# Designing a minibinder for an LpdD-like chaperone-like domain

The target is an LpdD-like chaperone-like domain-containing protein from the Terrabacteria group.

Target sequence: MKHLSYEAGEGIYRVEADVLVLGRDISAAICGGDTPHIGAVALASPRMSLADKEKTSASASVICVTGHKEDELARAAALKLAARFSCQTTVVAGIHIDDATEDDIRVLWKNYEAVMAKILEDLGAHL

Starting binder: RTRSYIVPVYSVEEAIRYAERLGALTPEIRRRLRESGGEPVAVPKPPRDETYFLIVRPDDPDQ

Co-folded model of the target and the binder:
């Protein structure tokens, strides 16, 4: 199975993603901030969009670890990847900064979006 | 120590409903969410050890 790595940012603002290609499917771990951890897991399956038969959409199930709230983050990533690549996708997400300000989150989010953009740009060549 | 959560949402109305469910919606937070332009908006949740950073996506590119 193929293993791909993506990253953006530095220090506590660093976001990393490790992606495993499992045949035609994807398993990704996305982490960032001061301590890597498992905050939530999402599983997304591609489906035909109900509004537009020419578009692929996705549906997801999410499990959030007690005391963590990355469920929306994991869900959003899994849906996007499953719809873009028309495959089963799991995403494990753990992104956390203690005592964060809005500015801290702005930088972290920019780096998260950069990592997602790199995946969306590059991963298709490996499927 | 304040725990921080990142919550992406696809509309201002979703963000407002999320803050409402937290019991943390104020007139000021409602205004900031409407004006955010996709910037993070801090929503402190009582007790004061948690802050939810709501990020309103300007539009859903795939809906």
């Amino acid at each position: 199975m193929k293993h791909l790595s993506y990253e953006a940012g530095e220090g506590i603002y660093r976001v990393e993603a490790d992606v495993l290609v499992l045949g035609r499917d994807i398993s990704a771990a996305i982490c960032g901030g001061d301590t890597p951890h498992i905050g939530a897991v999402a599983l997304a399956s591609p489906r035909m969009s109900l509004a537009d038969k020419e578009k692929t959409s996705a549906s997801a199930s999410v499990i959030c670890v007690t005391g963590h709230k990355e469920d929306e983050l994991a869900r959003a990533a899994a849906l996007k990847l499953a719809a873009r690549f028309s495959c089963q996708t799991t995403v494990v997400a753990g992104i956390h900064i203690d005592d964060a300000t809005e500015d801290d989150i702005r930088v972290l989010w920019k780096n998260y979006e950069a990592v997602m953009a790199k995946i969306l740009e590059d991963l298709g060549a490996h499927l | 120590r304040t725990r921080s959560y990142i919550v992406p949402v696809y509309s201002v109305e979703e963000a407002i409903r999320y803050a409402e469910r937290l019991g943390a919606l104020t007139p000021e937070i409602r205004r900031r969410l409407r004006e955010s332009g996709g910037e993070p908006v801090a929503v402190p949740k009582p007790p004061r050890d948690e802050t939810y950073f709501l990020i309103v996506r300007p539009d859903d590119p795939d809906q």

All structures and binding effects here are computed rather than measured, and they may be mistaken.

## The binder's strands and loops

Step 1. What does P8I+I55E do in the first and third strands?

Result: Predicted binding is sharply reduced, so the starting design remains the incumbent, the best so far. Binder P8 packs against target E72, L73 and W109, and binder I55 also rests on W109. The variant has no reliable pose. Disturbing this nonpolar cluster is a plausible cause, but the substitutions cannot be judged separately.

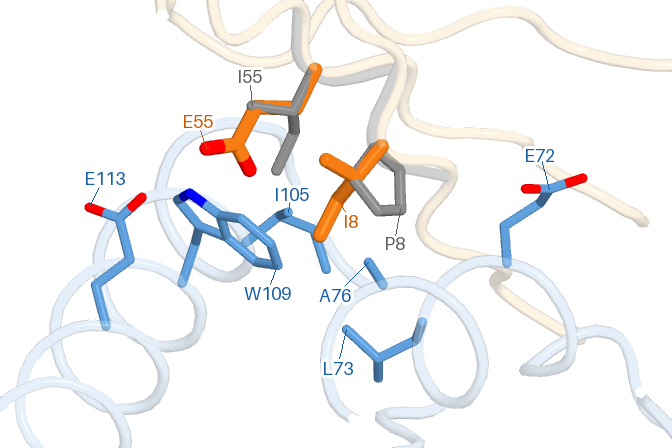
P8I+I55E, laid onto the incumbent's pose near target E72, L73 and W109, with old side chains gray, new ones orange and target residues blue. These views use one predicted model apiece and draw its polar contacts as dashes; the text counts only contacts that most of the models share.

Step 2. How does I6V fare in the first strand?

Result: Predicted binding is essentially unchanged, and I6 stays. Valine is a carbon smaller but still packs against target I105 and W109, so this patch seems to accept either branched hydrophobe. Binder R57 gains contact with target W109 and a salt bridge to E113, without evident benefit.

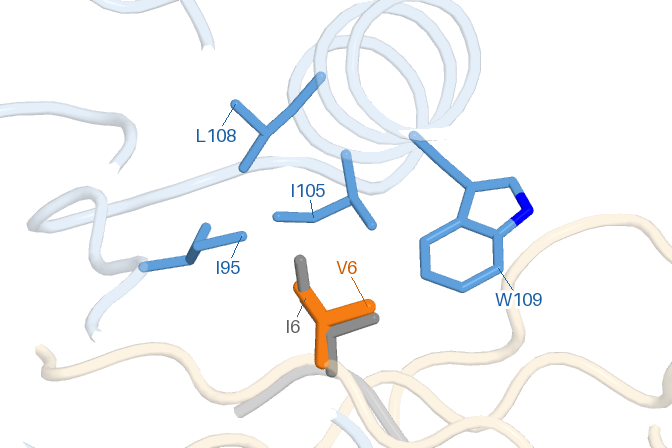
I6V beside target I95, I105, L108 and W109.

Step 3. What follows from Y5H+P47E, in the first strand and a loop?

Result: The pair is predicted to strengthen binding and becomes the incumbent. Histidine lies against target K69, as tyrosine did, while binder position 47 has no lasting target contact before or after. The contacts do not explain the gain, and neither substitution can be credited alone.

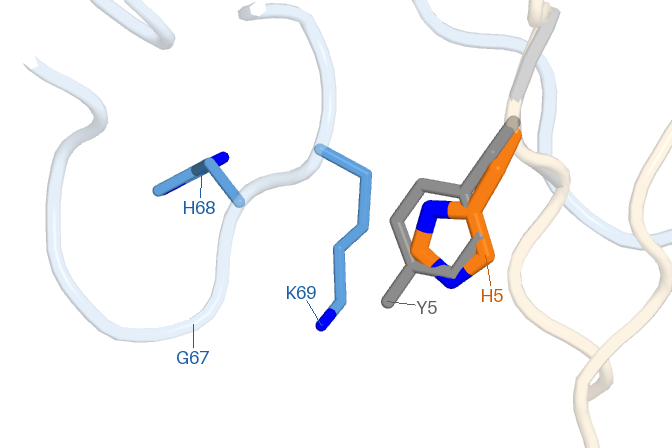
Y5H beside target G67, H68 and K69.

Step 4. What about A42I+I55V, in the second and third strands?

Result: This is a much poorer predicted binder and is set aside. Binder A42 packs against target E102 and hydrogen-bonds to it through the backbone, whereas isoleucine only grazes it. Binder F53 also loses target A100. V55 keeps the contact with target W109, so suspicion falls on position 42, though the pair cannot settle this.

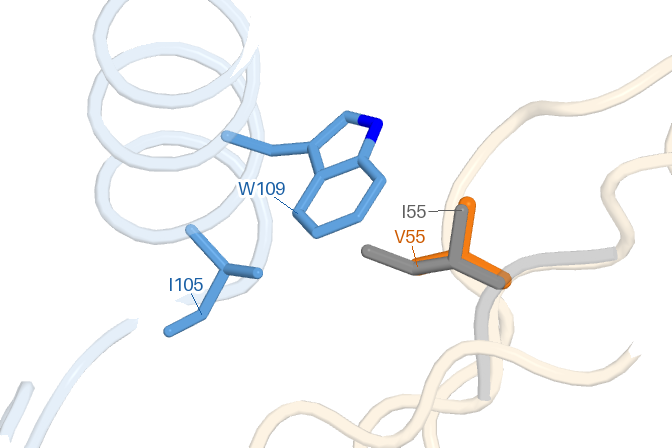
I55V beside target I105 and W109.

## The tail, strands and first helix

Step 5. What happens with D62F, in the C-terminal tail?

Result: The calculation shows no clear preference, and D62 stays. Aspartate forms salt bridges with target R47 and R75. Phenylalanine gives these up but keeps the backbone hydrogen bond to R47 and packs against target L79 and K80. The new packing may offset the lost charge pairing.

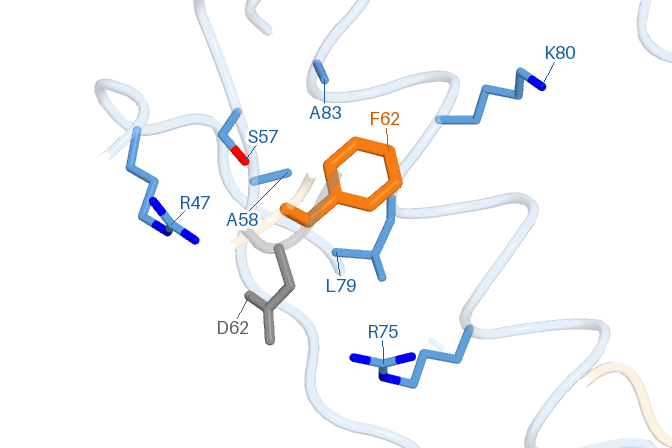
D62F among target R47, R75, L79 and K80.

Step 6. How does I6D+D62V affect the first strand and tail?

Result: The modelled interface deteriorates severely, and the pair is dropped. No dependable pose remains. I6D puts a charge where isoleucine meets the nonpolar target residues I105 and W109, which is probably costly. However, D62V also removes the acid that pairs with target R47 and R75, so either could contribute.

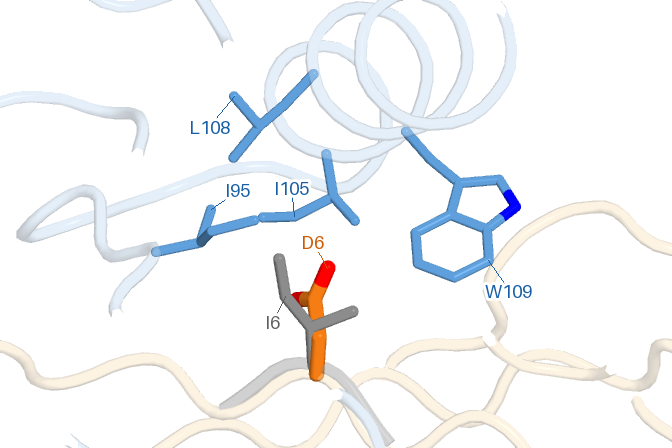
I6D, laid onto the incumbent's pose near target I95, I105, L108 and W109.

Step 7. What does A42I do alone?

Result: It is strongly disfavored by the calculation, and A42 stays. Isoleucine packs on target E102 but lacks alanine's backbone hydrogen bond. Binder R32 loses its salt bridge to E102, S4 its backbone bond to target H96, and F53 its contact with target A100, although binder R57 gains a salt bridge to target E113. The larger side chain probably prevents a close approach, which could account for step 4 without I55V.

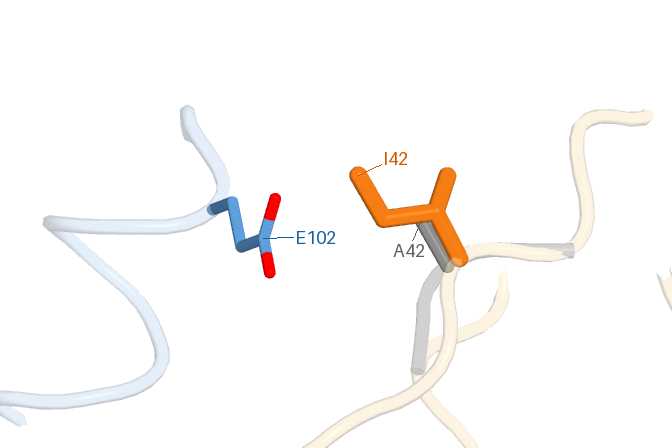
A42I beside target E102.

Step 8. What is the effect of E14G, in the first helix?

Result: Predicted binding is improved, making this the incumbent. Neither residue contacts the target steadily. Elsewhere, binder R57 pairs with target E113, binder D60 pairs with target R75, and binder P61 settles on target A76, while binder V7 leaves target E72. The effect seems indirect, perhaps a small shift in how the binder sits.

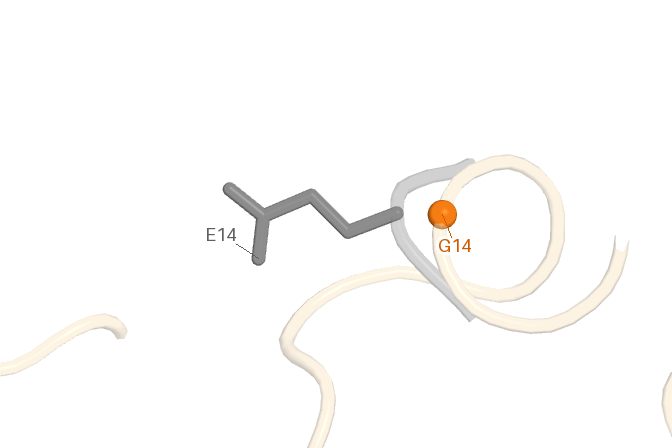
E14G, with no target residue close enough to be drawn.

Step 9. How does D62N fare in the tail?

Result: It is predicted to weaken binding and is not kept. Asparagine has much the same shape as aspartate but no charge. The backbone bond to target R47 survives, while the salt bridges to R47 and R75 and the packing on L79 disappear. Binder D60 also loses target R75. Unlike phenylalanine, asparagine seems to offer nothing in exchange.

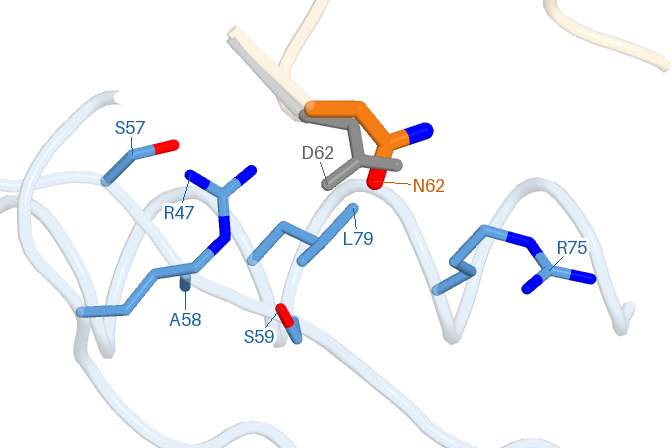
D62N near target R47, R75 and L79.

Step 10. What does A42I do now that the incumbent carries E14G?

Result: Predicted binding is again greatly reduced, so alanine remains. The backbone bond to target E102 is lost, as is binder R32's salt bridge to it. Binder E39 stops packing on target R106, and binder D60 parts from target R75. The repeated loss suggests there is little spare room at position 42.

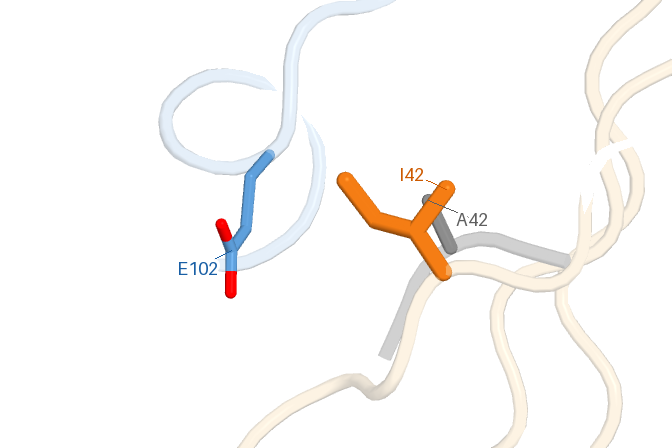
A42I next to target E102.

Step 11. And D62L, in the tail?

Result: The variant is a poorer predicted binder, and D62 is retained. Leucine packs on target S57 and A83, abandoning R47, R75 and L79, and binder P61 loses target A76. A nonpolar side chain is apparently not enough: phenylalanine, tried on an earlier incumbent, kept the backbone bond to R47 and lay against L79.

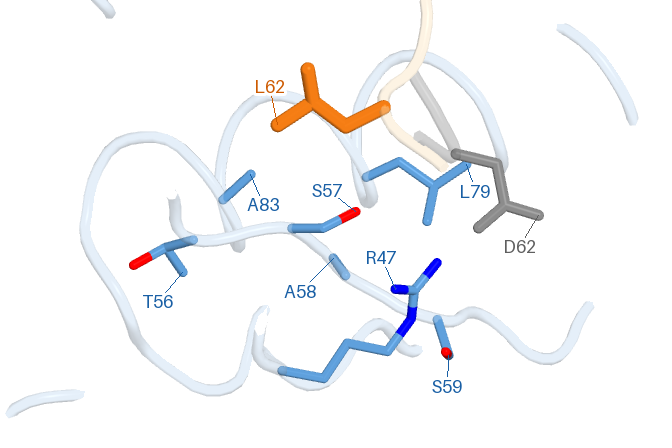
D62L near target R47, S57, L79 and A83.

## The first strand

Step 12. What comes of R3N+P8D?

Result: The calculation strongly disfavors the pair, which is discarded, and yields no trustworthy pose. In the incumbent, binder R3 lies against target H96, and binder P8 against target E72, L73 and W109. Aspartate would bring a negative charge beside E72 and into a largely nonpolar site. That fits step 1, but P8 is never changed alone, so its importance remains an inference.

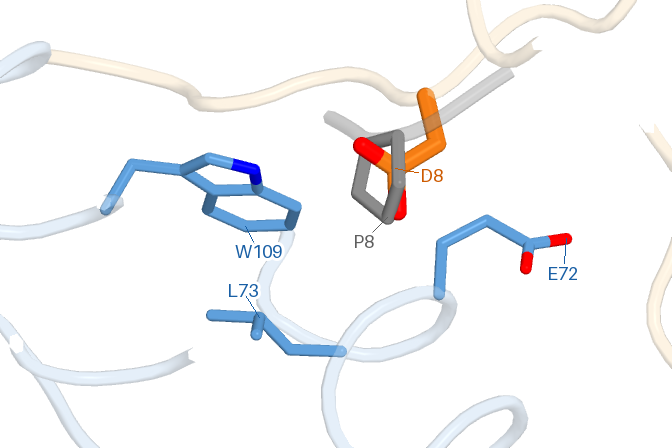
P8D, laid onto the incumbent's pose near target E72, L73 and W109.

Step 13. How does the neighboring position respond to S4H?

Result: The modelled interface deteriorates greatly, and S4 stays. Serine hydrogen-bonds to the backbone of target I97 and A100 and makes a backbone bond with H96. Histidine keeps the bond to I97 but otherwise just packs against target H96, A100 and I105. Binder R3, Y52 and D60 lose their contacts with target H96, K69 and R75, respectively. The ring probably crowds a site suited to a small hydroxyl.

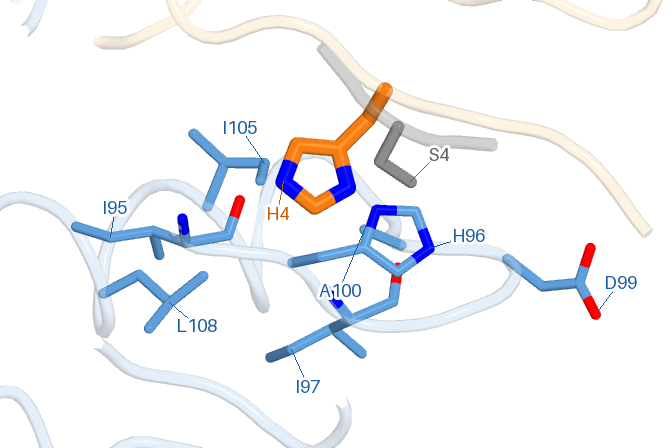
S4H among target H96, I97, A100 and I105.

Step 14. What does V7R do, further along the strand?

Result: It is favored by the calculation and becomes the incumbent. Valine has no persistent target contact at this stage. Arginine forms a salt bridge with target D71 and packs along E72, so its length and positive charge appear to suit this acidic patch. Binder R57 also no longer sits close to the like charge of target K80.

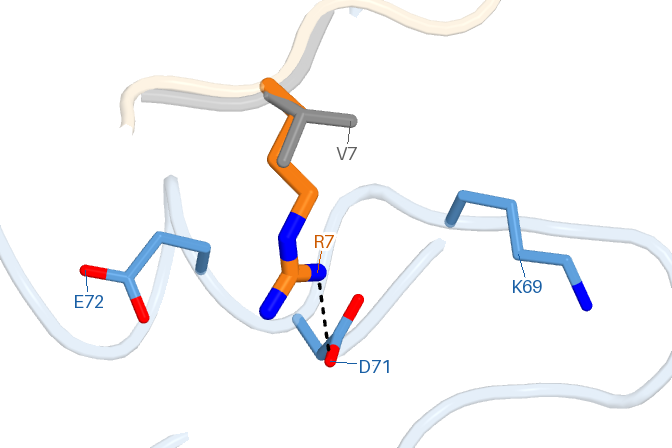
V7R beside target K69, D71 and E72.

## The second strand and the loop before it

Step 15. What is the effect of K45R, in the second strand?

Result: Predicted binding is about the same, so K45 stays. The substitution conserves charge, and neither side chain makes sustained contact with the target.

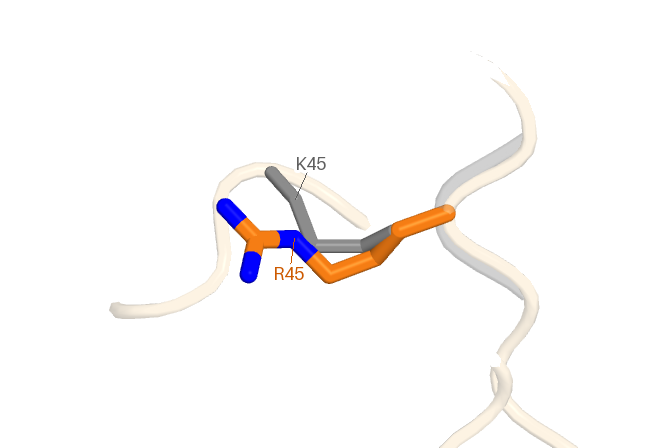
K45R, with no target residue near enough to be drawn.

Step 16. What does E39L do in the loop?

Result: The modelled interface is no better or worse overall, and E39 stays. Leucine keeps the packing on target R106 but cannot form glutamate's salt bridge. Binder R1 also loses its salt bridge to target D98. These charge pairs may add little, as is common at exposed edges.

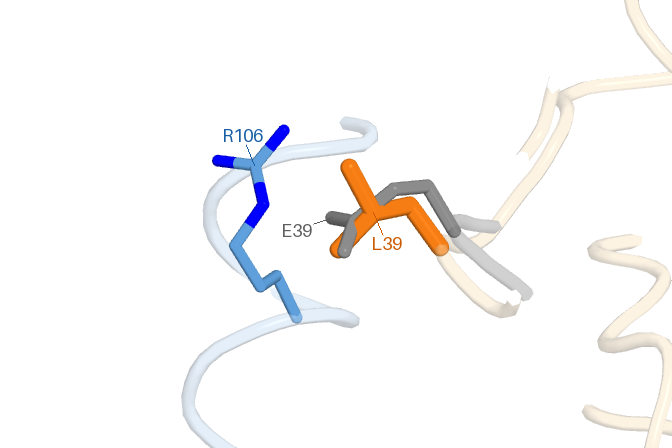
E39L beside target R106.

## What this target wants from a binder

The best design is the incumbent from step 14. It carries Y5H+P47E+E14G+V7R and is a far better predicted binder than the start, with a confidently modelled interface.

Final binder: RTRSHIRPVYSVEGAIRYAERLGALTPEIRRRLRESGGEPVAVPKPERDETYFLIVRPDDPDQ

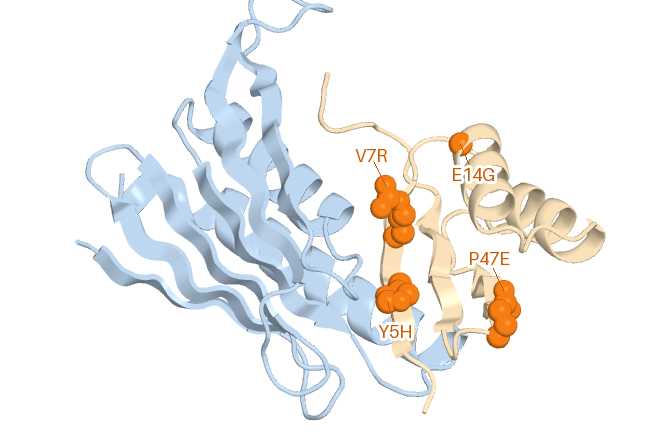
The final complex, with the target pale blue, the binder pale orange and side chains that differ from the start as orange spheres.

The predictions favor nonpolar cover over target L73, I105 and W109, supplied by binder I6, P8, F53 and I55. Valine also serves at position 6. Acids at 6, 8 or 55 look risky, although each was tried only alongside another substitution.

They favor small residues where the chains come close: binder S4 against the backbone of target I97 and A100, and binder A42 against target E102. Avoid bulk here, since histidine at 4 and isoleucine at 42 each bring large predicted losses.

Around this core, they favor a long, positive side chain at binder position 7 for target D71 and E72, and aspartate at 62 for target R47 and R75. Phenylalanine is a comparable option at 62, whereas asparagine and leucine are disfavored. Binder positions 39 and 45 tolerate the substitutions tried. G14 and the H5 and E47 pair are also favored, though no new direct contact of their own explains why.